User: The target is a stress-response A/B barrel domain-containing protein from Mesangiospermae.

Target sequence: MEEAKGPVKHVLLAKFKDDVSPEKIKELINGYANLVNLIEPMKAFHWGTDVSIENLHKGFTHIFESTFESKEAVAEYIAHPVHVEFANLVDV

Starting minibinder: GTIFDIWTYGNTATATIIEDGKKTTYPIRIEDEDEDDSEETMRRYLIAFIYIANDIDDDEEKNGKYDENEIKKKVKKYLSGKKTLIIEKLN

Here is the predicted structure of the unmutated complex.
Amino acid sequence: MEEAKGPVKHVLLAKFKDDVSPEKIKELINGYANLVNLIEPMKAFHWGTDVSIENLHKGFTHIFESTFESKEAVAEYIAHPVHVEFANLVDV
Amino acid sequence: GTIFDIWTYGNTATATIIEDGKKTTYPIRIEDEDEDDSEETMRRYLIAFIYIANDIDDDEEKNGKYDENEIKKKVKKYLSGKKTLIIEKLN
Repeated sequence: MEEAKGPVKHVLLAKFKDDVSPEKIKELINGYANLVNLIEPMKAFHWGTDVSIENLHKGFTHIFESTFESKEAVAEYIAHPVHVEFANLVDV
Repeated sequence: GTIFDIWTYGNTATATIIEDGKKTTYPIRIEDEDEDDSEETMRRYLIAFIYIANDIDDDEEKNGKYDENEIKKKVKKYLSGKKTLIIEKLN
């Protein structure tokens, strides 16, 4: 059986602590977006905010989406030193 | 902070909640019953799934039991009756 390879998407939903400033969030977004320039297997980055009227999100306000061409590209991204350093920052 | 770390491939996804270094993984099969298979429709379904799963798992009485069919039922009911969740601005 031949499986057509499609892009792999990474979606991260984040709930920031109440004391995280809007300036800090902007810095994280800019740093995340810049990973596309620093990490070759990362092909695209988009981000957004939840604008729903209903409060289903329970405090999750930000959505980040990254695109990779294959599972091998994902493995390279995950092990990449630049990604490892950035991942520590989103643990706030 | 709480993070849902979600990886998708086709109609499947794996979501991991990470809180204080503890990881809980949710295998998700995204079924396309009579739905458009656009990326936006799949994204909205996945996000609703995670929000509802997180809401169910909020109770300290949990046994760690994950009931995917119950969550799917709630997601379908929510999406069929309301559309406000699905307005996301991507930049």

All structures here are modelled, and every statement about binding is a prediction drawn from them rather than a measurement.

What does Y9G+R43K do to the binder?

Model: Y9 is in the binder's first strand and R43 in its first helix. Neither has assignable contacts, because the starting design, our initial template, cannot be placed reliably on the target. The pair is predicted to diminish binding. Glycine often destabilizes strands, but this variant's placement is also uncertain, and neither change can be singled out.

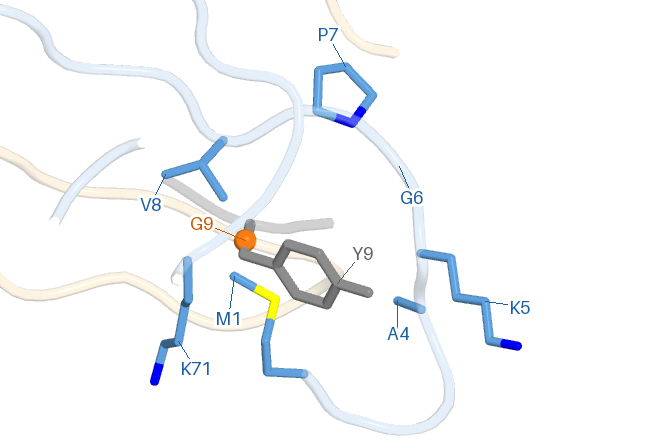
Y9G near target V8 and K71, with the old side chain gray, the new residue orange and target residues blue. Dashes in these pictures mark polar contacts in a single prediction; a bond that most other predictions lack is treated as absent in the text.

User: What about I6R+Y78R?

Model: Replacing I6 in the first strand and Y78 in a loop is predicted to diminish binding. Both arginines add charge, but there are no dependable contacts to show whether that matters.

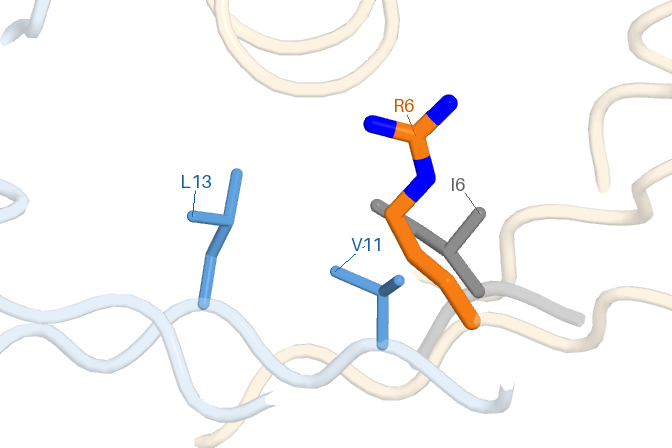
I6R with target V11 and L13.

User: And I6V+T84W?

Model: This trims I6 and enlarges T84 in the fourth strand. The prediction is diminished binding, for reasons the model leaves open.

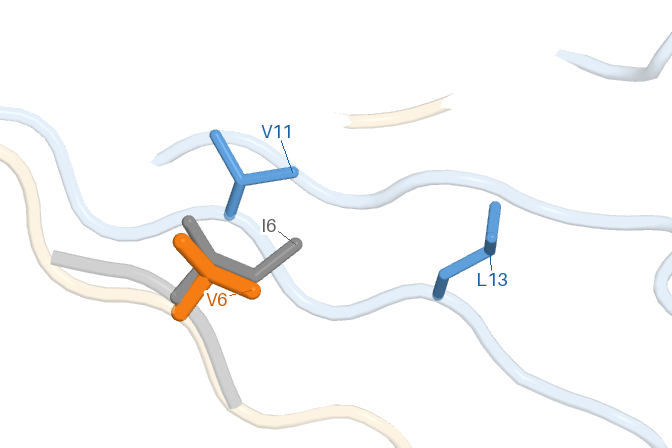
I6V beside target V11 and L13.

User: How does R43K+E88V fare?

Model: The helix keeps its positive charge, while the fourth strand loses a negative one. Predicted binding diminishes, with no trustworthy geometry to explain why.

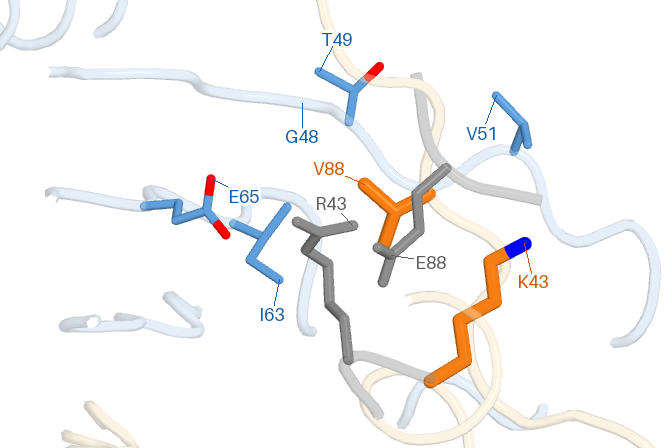
R43K+E88V with target V51, I63 and E65.

User: What does I6V do alone?

Model: It removes one methyl group from the first strand, and that is predicted to diminish binding. Valine suits strands well, so side-chain size may matter here, though the contacts are unresolved.

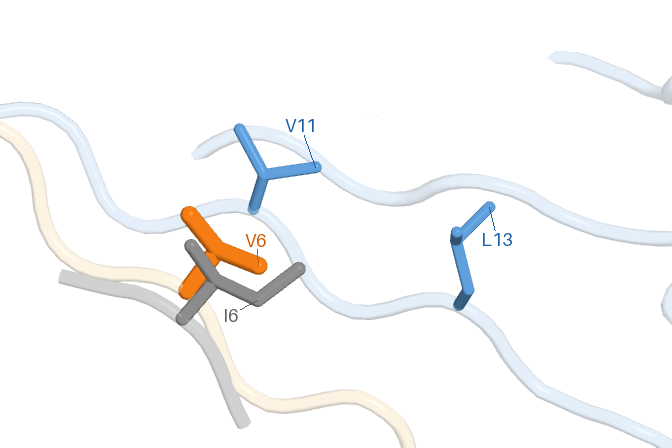
I6V near target V11 and L13.

User: What about W7K+K89I?

Model: The first strand trades an aromatic ring for a charge, and a loop lysine becomes hydrophobic. Together they are predicted to diminish binding. The placement is too uncertain to supply a cause.

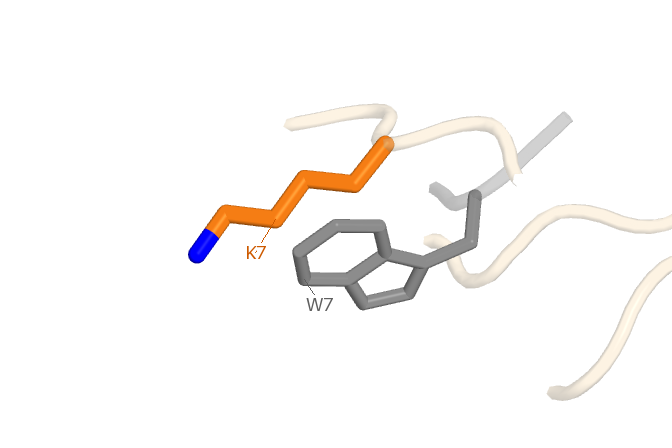
W7K, with the old binder overlaid on the new pose and no target residue near enough to draw.

User: And D5Y+W7M?

Model: D5 and W7 share a face of the first strand. Changing both diminishes predicted binding, and their effects cannot be separated.

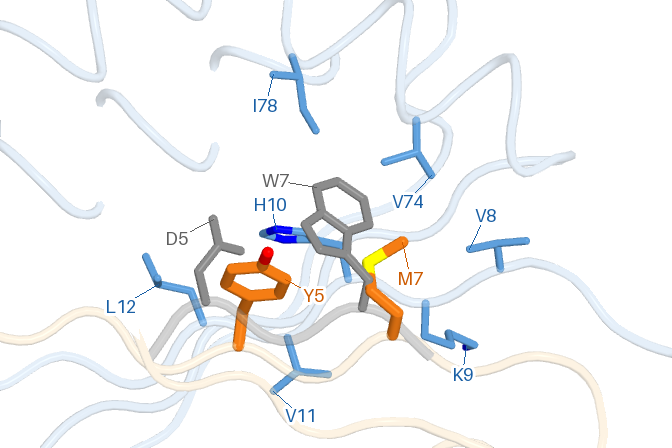
D5Y+W7M among target V8, H10, L12 and V74.

User: What happens with Y51R+L85I?

Model: Y51 in the first helix becomes charged, and L85 in the fourth strand changes its branching. Binding is predicted to diminish, again without interpretable contacts.

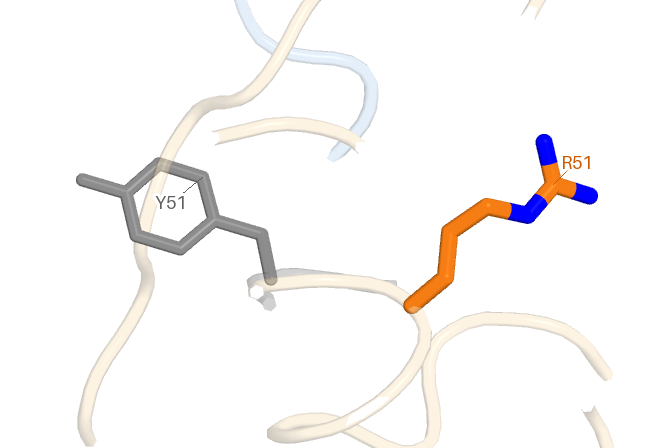
Y51R, with the old binder superimposed on the new pose and no target residue within drawing range.

User: How about W7L by itself?

Model: This strand position stays hydrophobic but shrinks. The change is predicted to diminish binding, which suggests that the large ring is useful, although its partners cannot be identified here.

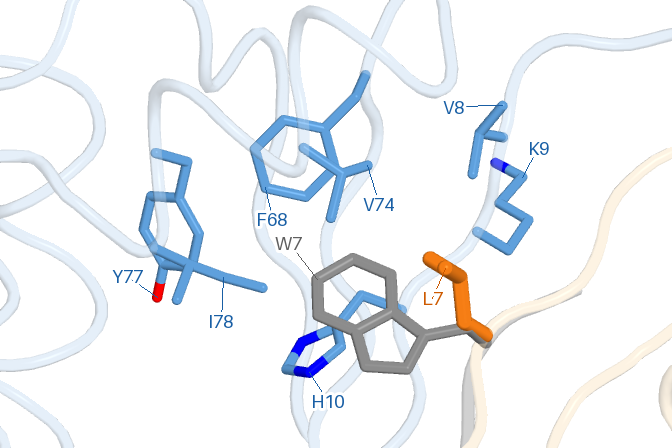
W7L with target V8, H10, F68, V74 and Y77.

User: And I6Y+N91D?

Model: Strand residue I6 becomes aromatic, and the binder's terminal asparagine becomes acidic. Diminished binding is predicted, with no clear structural explanation.

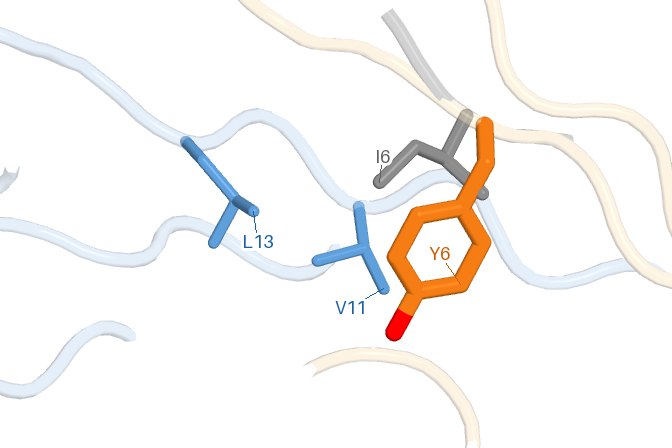
I6Y alongside target V11 and L13.

User: What does G1L+I3L do?

Model: It puts leucines at the binder's N terminus and early in the first strand. Predicted binding is essentially unchanged and the placement stays uncertain, so the starting design remains the template.

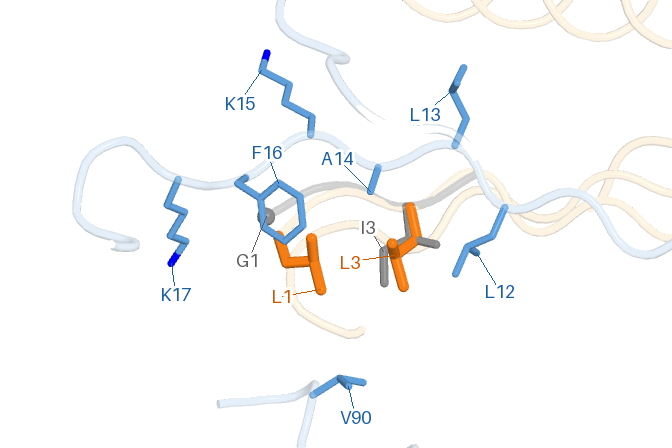
G1L+I3L near target L12, K15 and K17.

User: What about N54L+D57Y?

Model: N54 and D57 are polar residues in the first helix, with no assignable partners. Replacing them is predicted to boost binding greatly, and this variant becomes the template.

The binder now has a defined position: its L54 rests against target L13 and F60, while its Y57 only grazes target K15. Leucine plausibly covers that hydrophobic patch better than asparagine can, but the gain belongs to the pair.

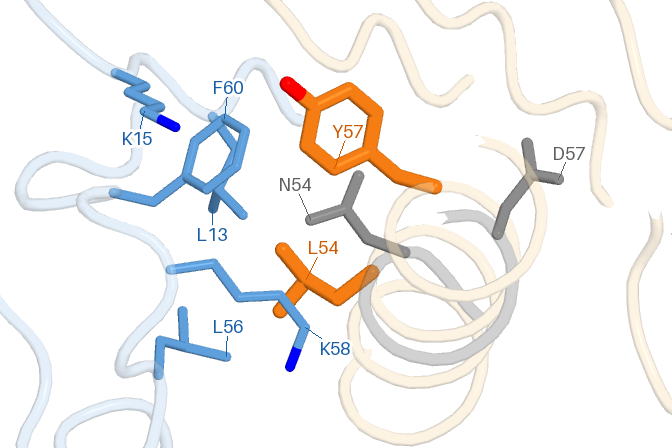
N54L+D57Y with target L13, K15 and F60.

User: How does I3M+F4I compare with that template?

Model: In the first strand, I3 touches target L12. F4 contacts target L13 and F60 and forms a backbone hydrogen bond with L13. The pair is predicted to boost binding and is carried forward.

M3 reaches target V92 as well as L12, and I4 keeps the contacts of F4. Elsewhere, binder G1 gains a backbone hydrogen bond with target V92, binder D5 meets target L12, and binder Y57 hydrogen-bonds to target K15. Methionine's reach and isoleucine's preference for strands may together seat the binder better.

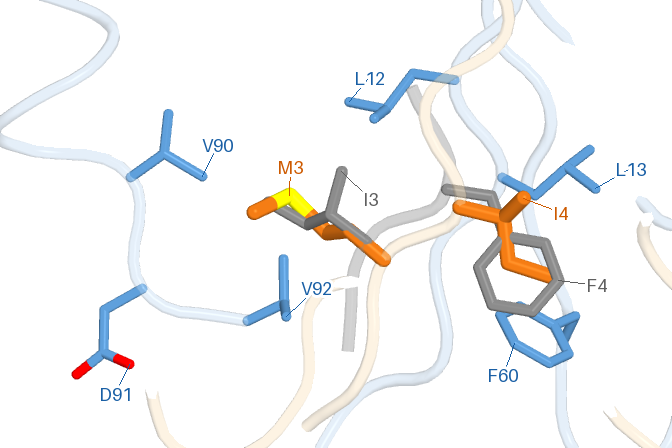
I3M+F4I among target L12, L13, F60 and V92.

User: What about Y57R?

Model: Y57 hydrogen-bonds to target K15 and lies against target K58 and F60. Arginine here is predicted to diminish binding. It still touches F60, but loses the other two interactions and brings a positive charge near K15, which probably repels it.

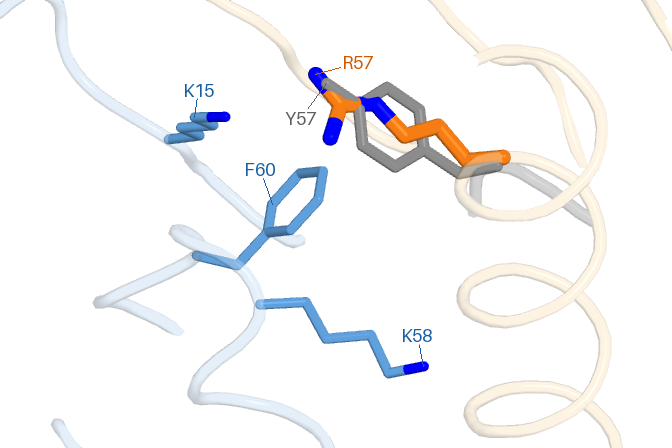
Y57R beside target K15, K58 and F60.

User: And G1D+Y57I?

Model: G1 shares a backbone hydrogen bond with target V92, and Y57 engages target K15, K58 and F60. This variant diminishes predicted binding.

D1 bonds to the backbone of target K17 instead, and I57 retains only F60. Binder Y51 gains a hydrogen bond to the backbone of target E54, but binder I6 and I50 lose their packing against target V11 and L13, respectively. Losing tyrosine may hurt, as in Y57R, though G1D could contribute too.

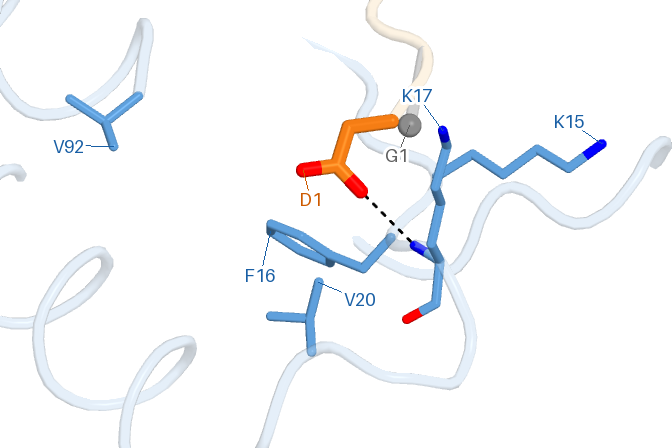
G1D near target K15, K17 and V92.

User: What does M3E+I6K do?

Model: M3 contacts target L12 and V92, while I6 meets target V11 through both packing and a backbone hydrogen bond. Binding is predicted to diminish sharply, and the binder can no longer be placed reliably. The likely cause is the cost of burying charges against these hydrophobic residues, although each change's share is unknown.

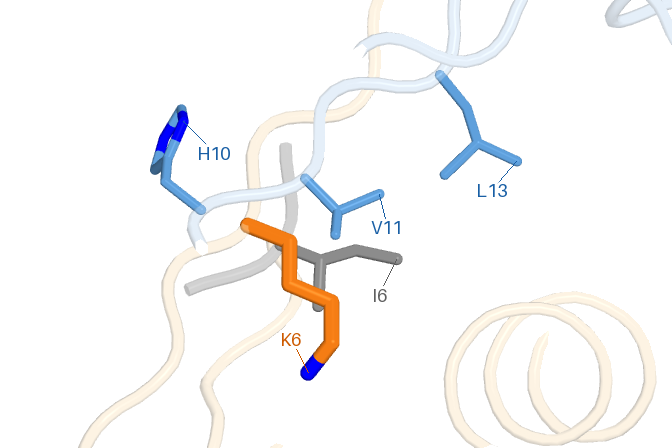
I6K with target H10, V11 and L13.

User: How does W7L behave on the current template?

Model: Here W7 nestles among target V8, H10, F68, V74 and Y77. Leucine is again predicted to diminish binding. It keeps V8, H10 and V74 but loses the aromatic F68 and Y77, so it is probably too small for the pocket. A new contact between binder L54 and target L56 does not compensate.

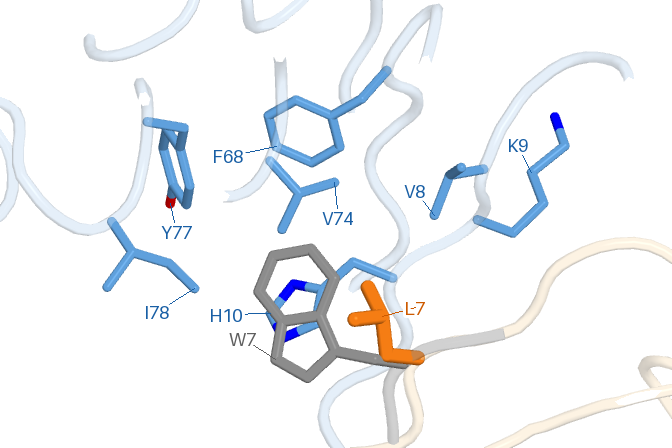
W7L among target V8, H10, F68, V74 and Y77.

User: And D55L?

Model: D55, in the first helix, has no persistent contact with the target. The change is predicted to boost binding and joins the template.

L55 settles against target L56, as do binder Y51 and L54, and binder E61 gains a salt bridge with target K58. Leucine probably completes a hydrophobic cluster, and it also favors helices more than aspartate does.

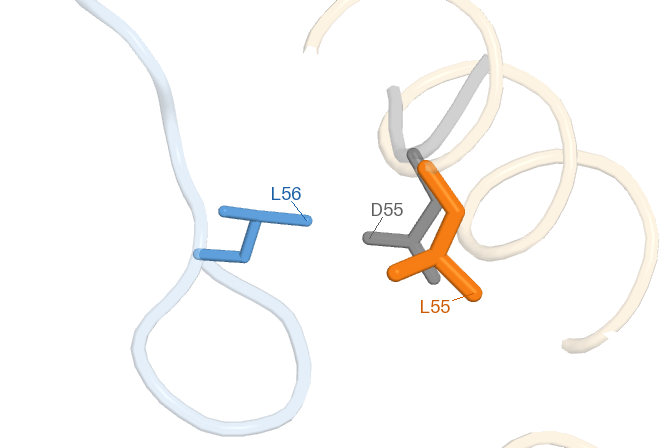
D55L beside target L56.

User: Which design is best overall?

Model: The one carrying I3M+F4I+N54L+D55L+D57Y, which together are predicted to boost binding greatly over the start.

Its sequence: GTMIDIWTYGNTATATIIEDGKKTTYPIRIEDEDEDDSEETMRRYLIAFIYIALLIYDDEEKNGKYDENEIKKKVKKYLSGKKTLIIEKLN

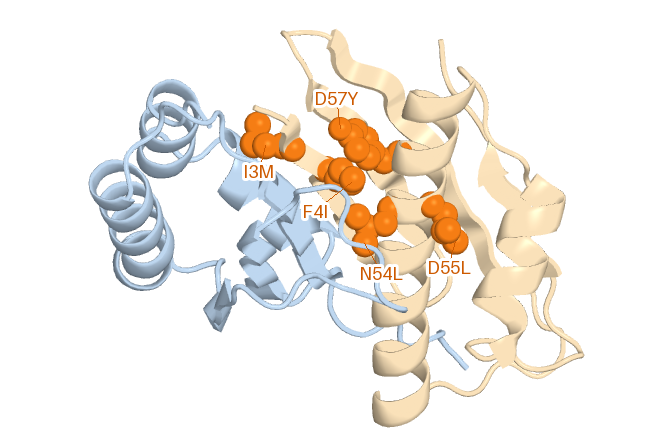
The whole final complex, with the target pale blue, the binder pale orange and side chains that differ from the start as orange spheres.

User: What does this target want from a binder?

Model: The predictions favor a strand that pairs with the target's own, supported by a helix. Binder T2, I4, I6 and T8 form backbone hydrogen bonds with target K15, L13, V11 and K9, respectively. Along that strand, they favor hydrophobic side chains: M3 against target L12 and V92, I4 against target L13 and F60, and I6 against target V11. Position 7 suits a large aromatic, with tryptophan reaching target F68, Y77 and I78.

On the helix, the predictions favor leucines at 54 and 55, which between them cover target L13, L56 and F60. Tyrosine at 57 offers both a ring for target F60 and a hydrogen bond for target K15. Around this core, binder D58 and E61 form salt bridges with target K58, binder R43 with target E65, and binder K77 with target E54, though no variant isolates their value.

The predictions argue against shrinking binder I6 or W7, charging positions 3 and 6 together, or placing a positive charge at 57 beside target K15.